Side-chain changes in a nanobody against RimM

The site on RimM, a ribosome maturation factor from Bacillota, poses a problem of mixed chemistry. Its strands and loops expose aromatic and aliphatic side chains next to charged ones, so a binder has to cover greasy surface without stripping water from polar groups it cannot pair with. The binder here is a nanobody (VHH) of 122 residues, followed through a ranked series of variants. All structures and binding effects are computed, not measured.

Target sequence: MEKRIKVGKITSTHGVKGEVKVYPLTDFPARFNKGNKVYLGEEQLTIERSRPQKNLFILKFAGFDNINDILKFKDKYLEIDKEQLVPLEEGEYYIFDIIDCEVYDDSDNLIGVVTSVFSTGSNDVYVVKGENKEYLIPAIESVISSVDIESKKITITPIAGLLE

Starting nanobody: DVQLVESGGGLVQPGGSLRLSCAASGRTSSIHVQGWFRQAPGKEREFIGAIVVSSHFVYYALSEKGRFTISRDNSKNTLYLQMNSLRPEDTAVYYCAAVSKYPRYYLTFDYWGQGTLVTVSS

Predicted starting complex, target first:
């Protein structure tokens, strides 16, 4: 596993005791819980304290106790290894494996490319950008015929109205 | 930030219709997708459907049986839910929600209205 996954961006310092403001790039808020490890460049940091503030998190890293220790972190990304991901259930895919997949209908016509994913609470929805239109494609068994992560290809079975 | 305010809820008889509105204010240009959800008493929050603001493409939850129509007036930053042929099981608090433009990998419904109650009384 060589690829890192961005989970947050350090936007500014907070106070003088080594806290930073982090803009989350993940919809998994437990990512920033106390004790979790994240990377900043090649350096692995341990989260010592974490609390939400509006649409940000206020984080403190172990060993970085005052503002002078963390000024260099501004505008840098927090990342994790693939190994830090939550294990998948059968038939599930990580979002980063789905992003940039080409989406085809059941007649092998290119619909578009997955640019982002969001959840309804019941299922994921792929945002698929075609030539002149964006589509919302539910990631469910009746619609998704196949997913080939290696070739970055998804085939769907369109239901009535799905692509119109 | 973005603020969402729902309106149009109320009491209606079975078979009736209601149109819900969701007015968006604040940094509305950052809204990528808006959606409708509902939560009946004692039940999990349920997705109804979503609209892509720029293209007006609408996705309805597969459980939706064609009684509801989602539309948006972009000049007024207002999302609509037209509900027809209402049934007692449609009784719920209806929420408007918005997905803002984040990095392209992970989109979440970050903004939520406080909800509007719809009661369908038999």

Residues are numbered sequentially along each chain, not by an antibody scheme. In the starting model, the binder's CDR2 lies over the target strand carrying E134, Y135 and L136, while CDR3 reaches from target Y23 and L25 to S116, V117 and F118. Each trial is made on the best design so far and compared with it.

Trial 1 makes the change L107W in CDR3, which is predicted to leave the nanobody a poorer binder than the start. Binder L107 rests against target S116, and its backbone hydrogen-bonds to that of target V117. The variant cannot be placed reliably, so its contacts are unknown, but the bulky indole may keep the two backbones from pairing. Leucine stays.

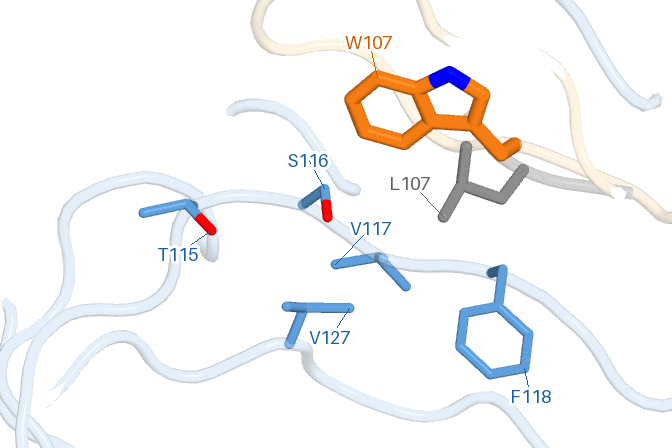
Binder change L107W beside target S116, V117 and F118, with the old side chain gray, the new one orange and target residues blue. Each close-up shows one of several predicted models, with close polar atoms joined by dashes; the text follows the consensus of the predictions, so the two can differ.

In trial 2, Y106T in CDR3 is expected to loosen the binder's hold relative to the start. The tyrosine lies against target L25 and I95, and a short, branched threonine probably cannot span the same space. No dependable model of the new complex is available to check this. The change is dropped.

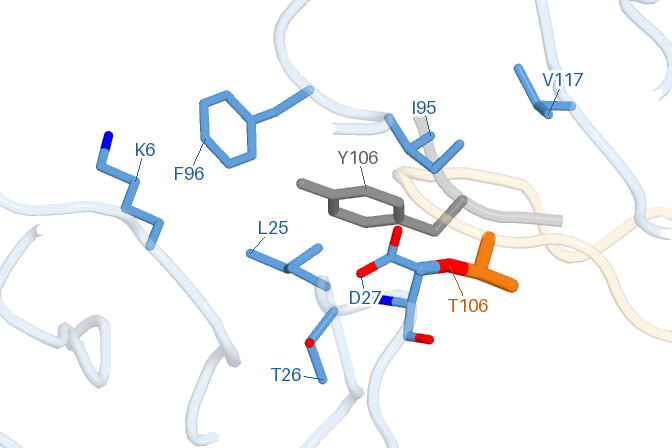
Binder change Y106T near target L25, D27, I95 and V117.

Trial 3 examines V33M/A50R/P103D, one change in each CDR, and predicted binding is diminished. In the starting design, binder V33 meets target F118, binder A50 just grazes target L136, and binder P103 sits against target L25. The variant has no trustworthy placement. Two new charges beside nonpolar target residues are a plausible cost, although the three effects cannot be separated. The start remains the best design so far.

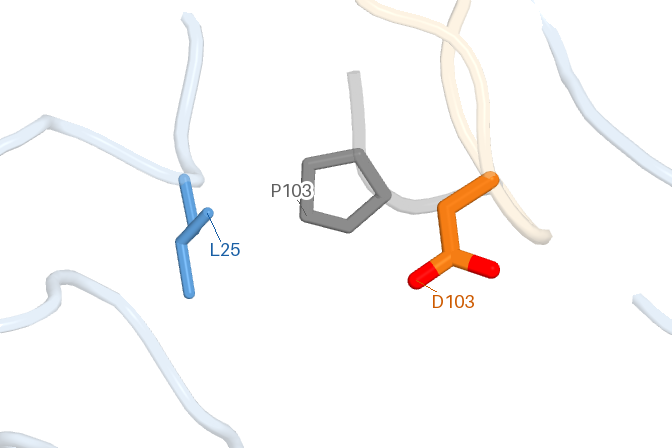
Binder change P103D beside target L25, with the variant laid onto the earlier design's pose.

What Y59L does in trial 4 is boost predicted binding by a large margin. This CDR2 position lies against target V125, L136 and P138 both before and after, so the contacts alone do not explain the gain. All three partners are nonpolar, and leucine may fit among them more comfortably than a longer ring with a hydroxyl to satisfy. Y59L is carried forward.

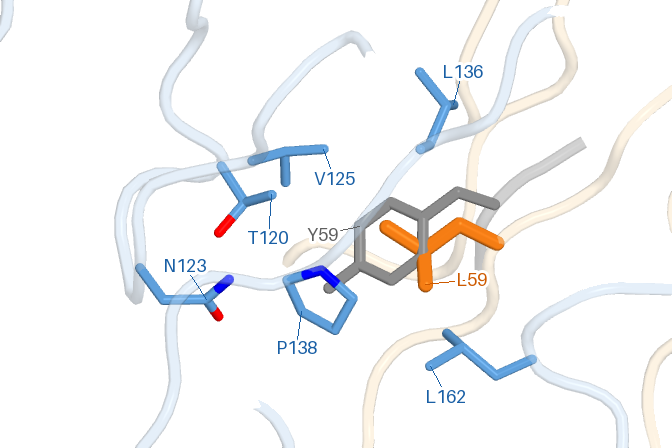
Binder change Y59L among target V125, L136 and P138.

Relative to the Y59L design, Y106F in trial 5 weakens the modelled association. In that design binder Y106 touches target D27, I95 and V117, and phenylalanine keeps all three. The neighbouring contacts shift, however: binder R104 loses a backbone hydrogen bond to target Y23 and takes over from binder Y105 against target L25, while binder Y102 gains contact with target Y23. The hydroxyl may suit the acidic D27 or help to position the loop. Tyrosine is retained.

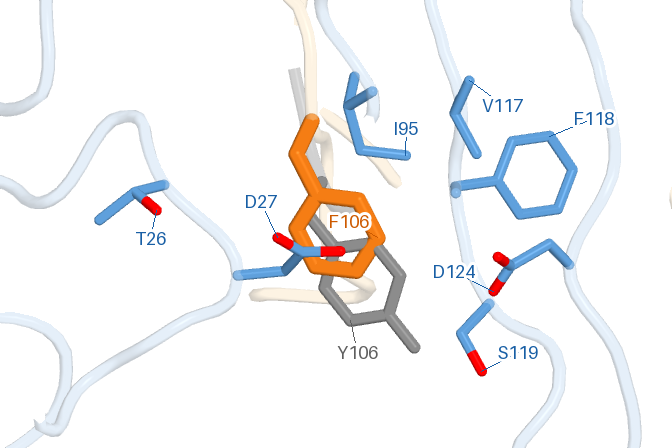
Binder change Y106F with target D27, I95, V117 and D124.

In terms of predicted binding, Y105F in trial 6 is neither a clear gain nor a clear loss. Either ring at this CDR3 position lies against target L25 and I99, and the backbone hydrogen bond to target V117 persists. This hydroxyl therefore seems to add little, with the ring and main chain supplying the contacts. The Y59L design remains the best so far.

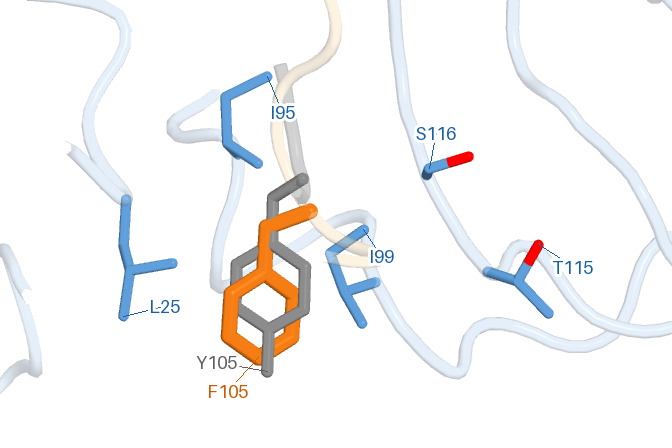
Binder change Y105F near target L25, I95 and I99.

Against the best design so far, A50L in trial 7 is predicted to give a far poorer binder. The CDR2 alanine only brushes target L136, which might suggest room for a larger nonpolar group, yet the leucine variant finds no convincing pose. A light contact need not mean an empty cavity, and the extra atoms may crowd the target or the binder's own side chains. Alanine stays.

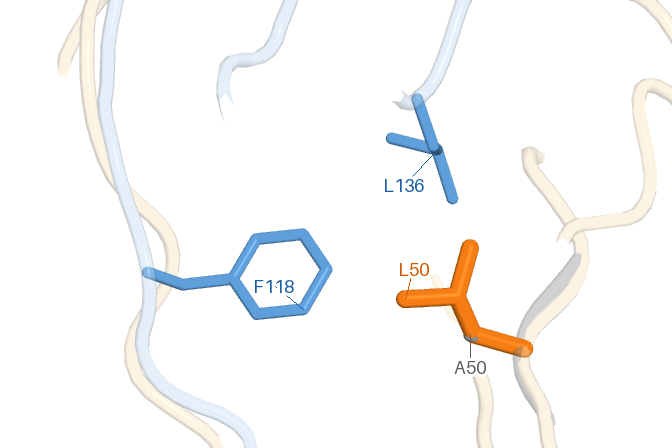
Binder change A50L near target F118 and L136, with the variant laid onto the earlier design's pose.

In trial 8, V52W leaves the computed hold on the target much looser. The valine, also in CDR2, sits against target L136, while the tryptophan variant cannot be positioned with any confidence. Both residues are hydrophobic, so the likelier difficulty is fitting an indole where the loop lies close to the target strand. The change is not kept.

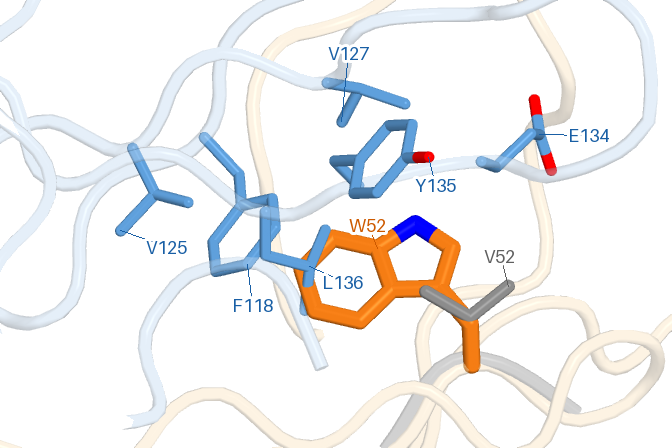
Binder change V52W near target V127, E134 and L136, with the variant laid onto the earlier design's pose.

Trial 9 examines Y106H, and modelled binding is diminished by it. Histidine still touches target D27 and I95 and adds a hydrogen bond to D27, but it no longer reaches target V117. Elsewhere, binder V52 and S54 gain a contact and a hydrogen bond, respectively, with target E134, while binder R104 again loses its backbone bond to target Y23. The new bonds apparently do not repay those losses, and the Y59L design stands.

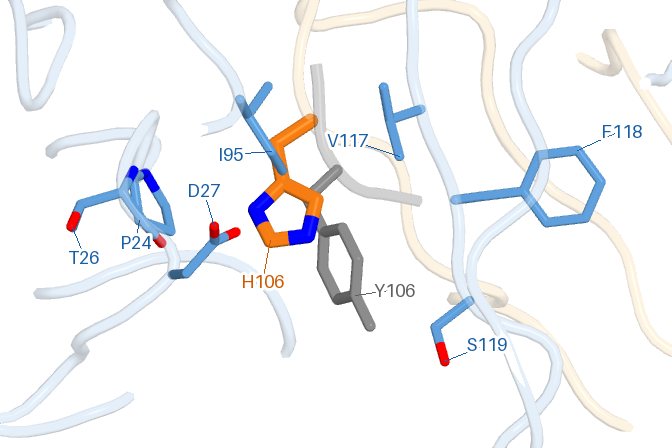
Binder change Y106H beside target D27, I95 and V117.

What F57D/Y106L/F109Y does in trial 10 is sharply reduce predicted binding. Binder F57 in CDR2 covers target K133, Y135, L136, L162, L163 and E164. In CDR3, Y106 meets target D27, I95 and V117, and F109 rests on target F118. The variant yields no reliable complex. Putting a small anion on a largely nonpolar patch near target E164 looks costly, but the other two changes may share the blame. None is carried forward.

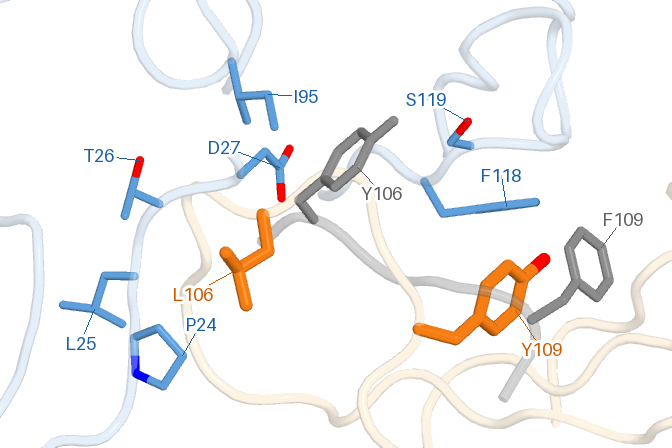
Binder changes Y106L and F109Y with target D27, I95 and F118.

Relative to the best design so far, V99I in trial 11 strengthens the predicted association. Binder V99 in CDR3 has no consistent contact with the target, whereas isoleucine, one carbon larger, reaches target F118. Covering more of that aromatic ring plausibly accounts for the gain, even though binder F57 loses touch with target E164. V99I is carried forward with Y59L.

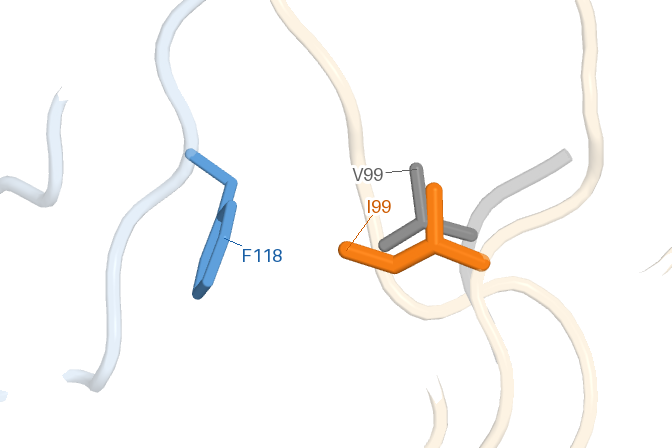
Binder change V99I beside target F118.

In terms of computed binding, K101R/Y102T/P103G in trial 12 is an improvement over the Y59L/V99I design. Within CDR3, K101 has no lasting partner, but R101 forms a salt bridge with target E134. Binder Y102 touches target N55, whereas T102 only skims target Y23, and binder G103 keeps the proline's backbone hydrogen bond to Y23. Binder V33, S55 and F57 also gain contacts with target F118, K133 and E164, respectively. The charge pair and a more flexible loop could both help, but neither is tested alone. All three changes are kept.

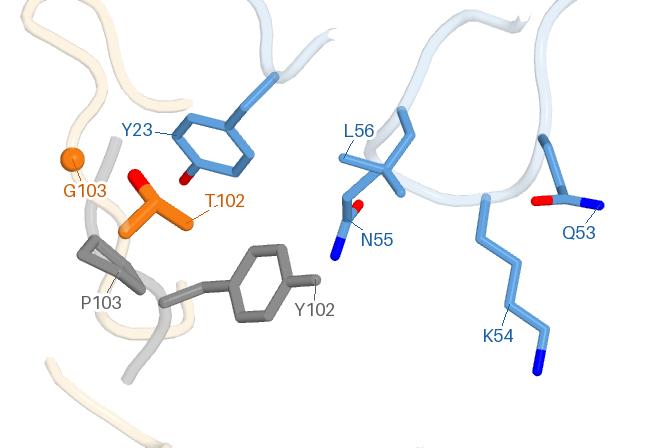
Binder changes Y102T and P103G near target Y23 and N55.

Against this new best design so far, S55N in trial 13 is predicted to leave binding essentially unchanged. Serine and asparagine at this CDR2 position both lean on target K133 and hydrogen-bond to the backbone of target E134. Either small polar residue seems able to fill the role, and serine stays.

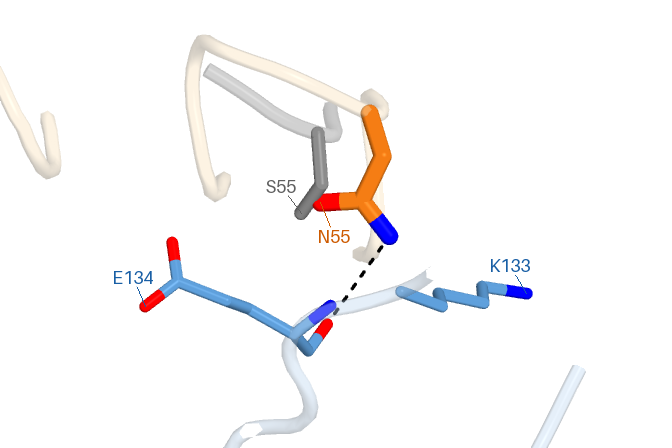
Binder change S55N beside target K133 and E134.

In trial 14, H32Y/Y105W/Y106R leaves the modelled hold about as it was. In CDR1, Y32 keeps the histidine's contact and hydrogen bond with target E134 and adds target V127. Binder W105 retains target I99 and the backbone bond to target V117, and extends onto target I95 and F96. Binder R106 gives up target I95, keeps V117 and forms salt bridges with target D27 and D124. Meanwhile, binder V52 and S55 lose their packing against target E134 and K133. These losses, or the cost of taking charges out of water, may cancel the additions. The set is not adopted.

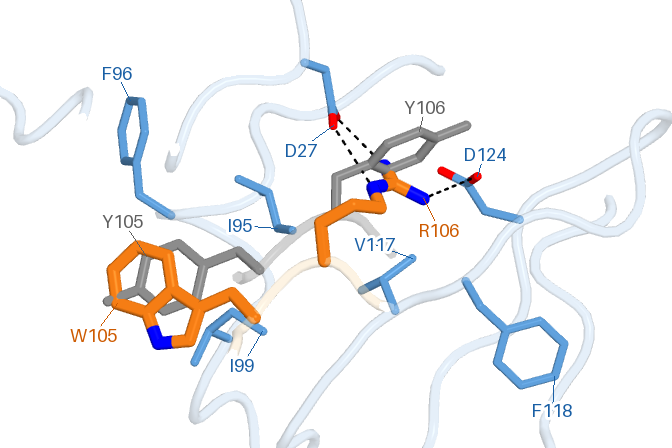
Binder changes Y105W and Y106R with target D27, I95, F96, I99 and D124.

Trial 15 examines V52I/R101Q/G103E, and predicted binding is greatly diminished. Binder I52 adds target Y135 to the valine's contacts with E134 and L136. However, neutral Q101 loses the salt bridge to target E134, and E103 loses the backbone bond to target Y23, leaving neither with a stable partner. Binder S55 and Y106 also come away from target K133 and D27. The loss of two polar links from CDR3 is a likely cause, though crowding by isoleucine cannot be excluded. These changes are dropped.

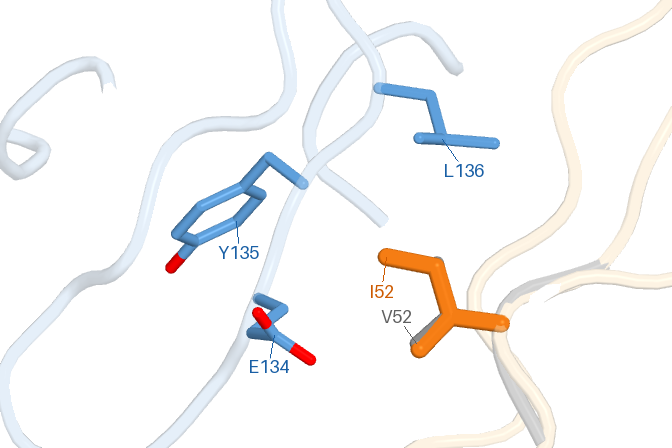
Binder change V52I beside target E134, Y135 and L136, with the old binder laid onto the new pose.

The best design overall is that of trial 12, carrying Y59L/V99I/K101R/Y102T/P103G. It is predicted to bind far better than the start, and its interface is modelled with confidence.

Final nanobody: DVQLVESGGGLVQPGGSLRLSCAASGRTSSIHVQGWFRQAPGKEREFIGAIVVSSHFVLYALSEKGRFTISRDNSKNTLYLQMNSLRPEDTAVYYCAAISRTGRYYLTFDYWGQGTLVTVSS

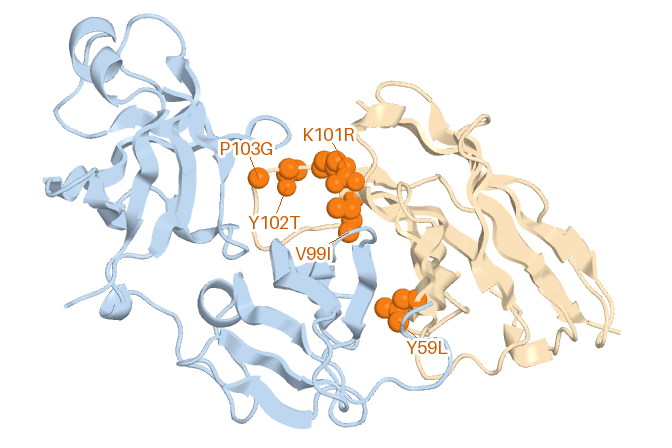
The whole final complex, with the target pale blue, the binder pale orange and the side chains that differ from the start as orange spheres.

Against this target, the predictions favor closely sized hydrophobic side chains over the strands. The clearest evidence, from single changes, is for binder L59 on target V125, L136 and P138, and binder I99 on target F118. Binder V33 and F109 also cover F118, and binder F57 spreads from target K133 to the C-terminal loop. In CDR3, the models favor leucine at 107 and accept tyrosine or phenylalanine at 105, with both backbones bonded to target V117. Position 106 appears to need both reach and a polar tip near target D27, with tyrosine ahead of threonine, phenylalanine and histidine. Around target E134, the favored design has H32, a small polar residue at 55 and R101, the last supported only as part of a set with T102 and G103.

The predictions disfavor substantial extra bulk at binder positions 50, 52 and 107. Less certainly, because the changes come in groups, they also disfavor acidic residues at 57 and 103 and loss of the positive charge at 101.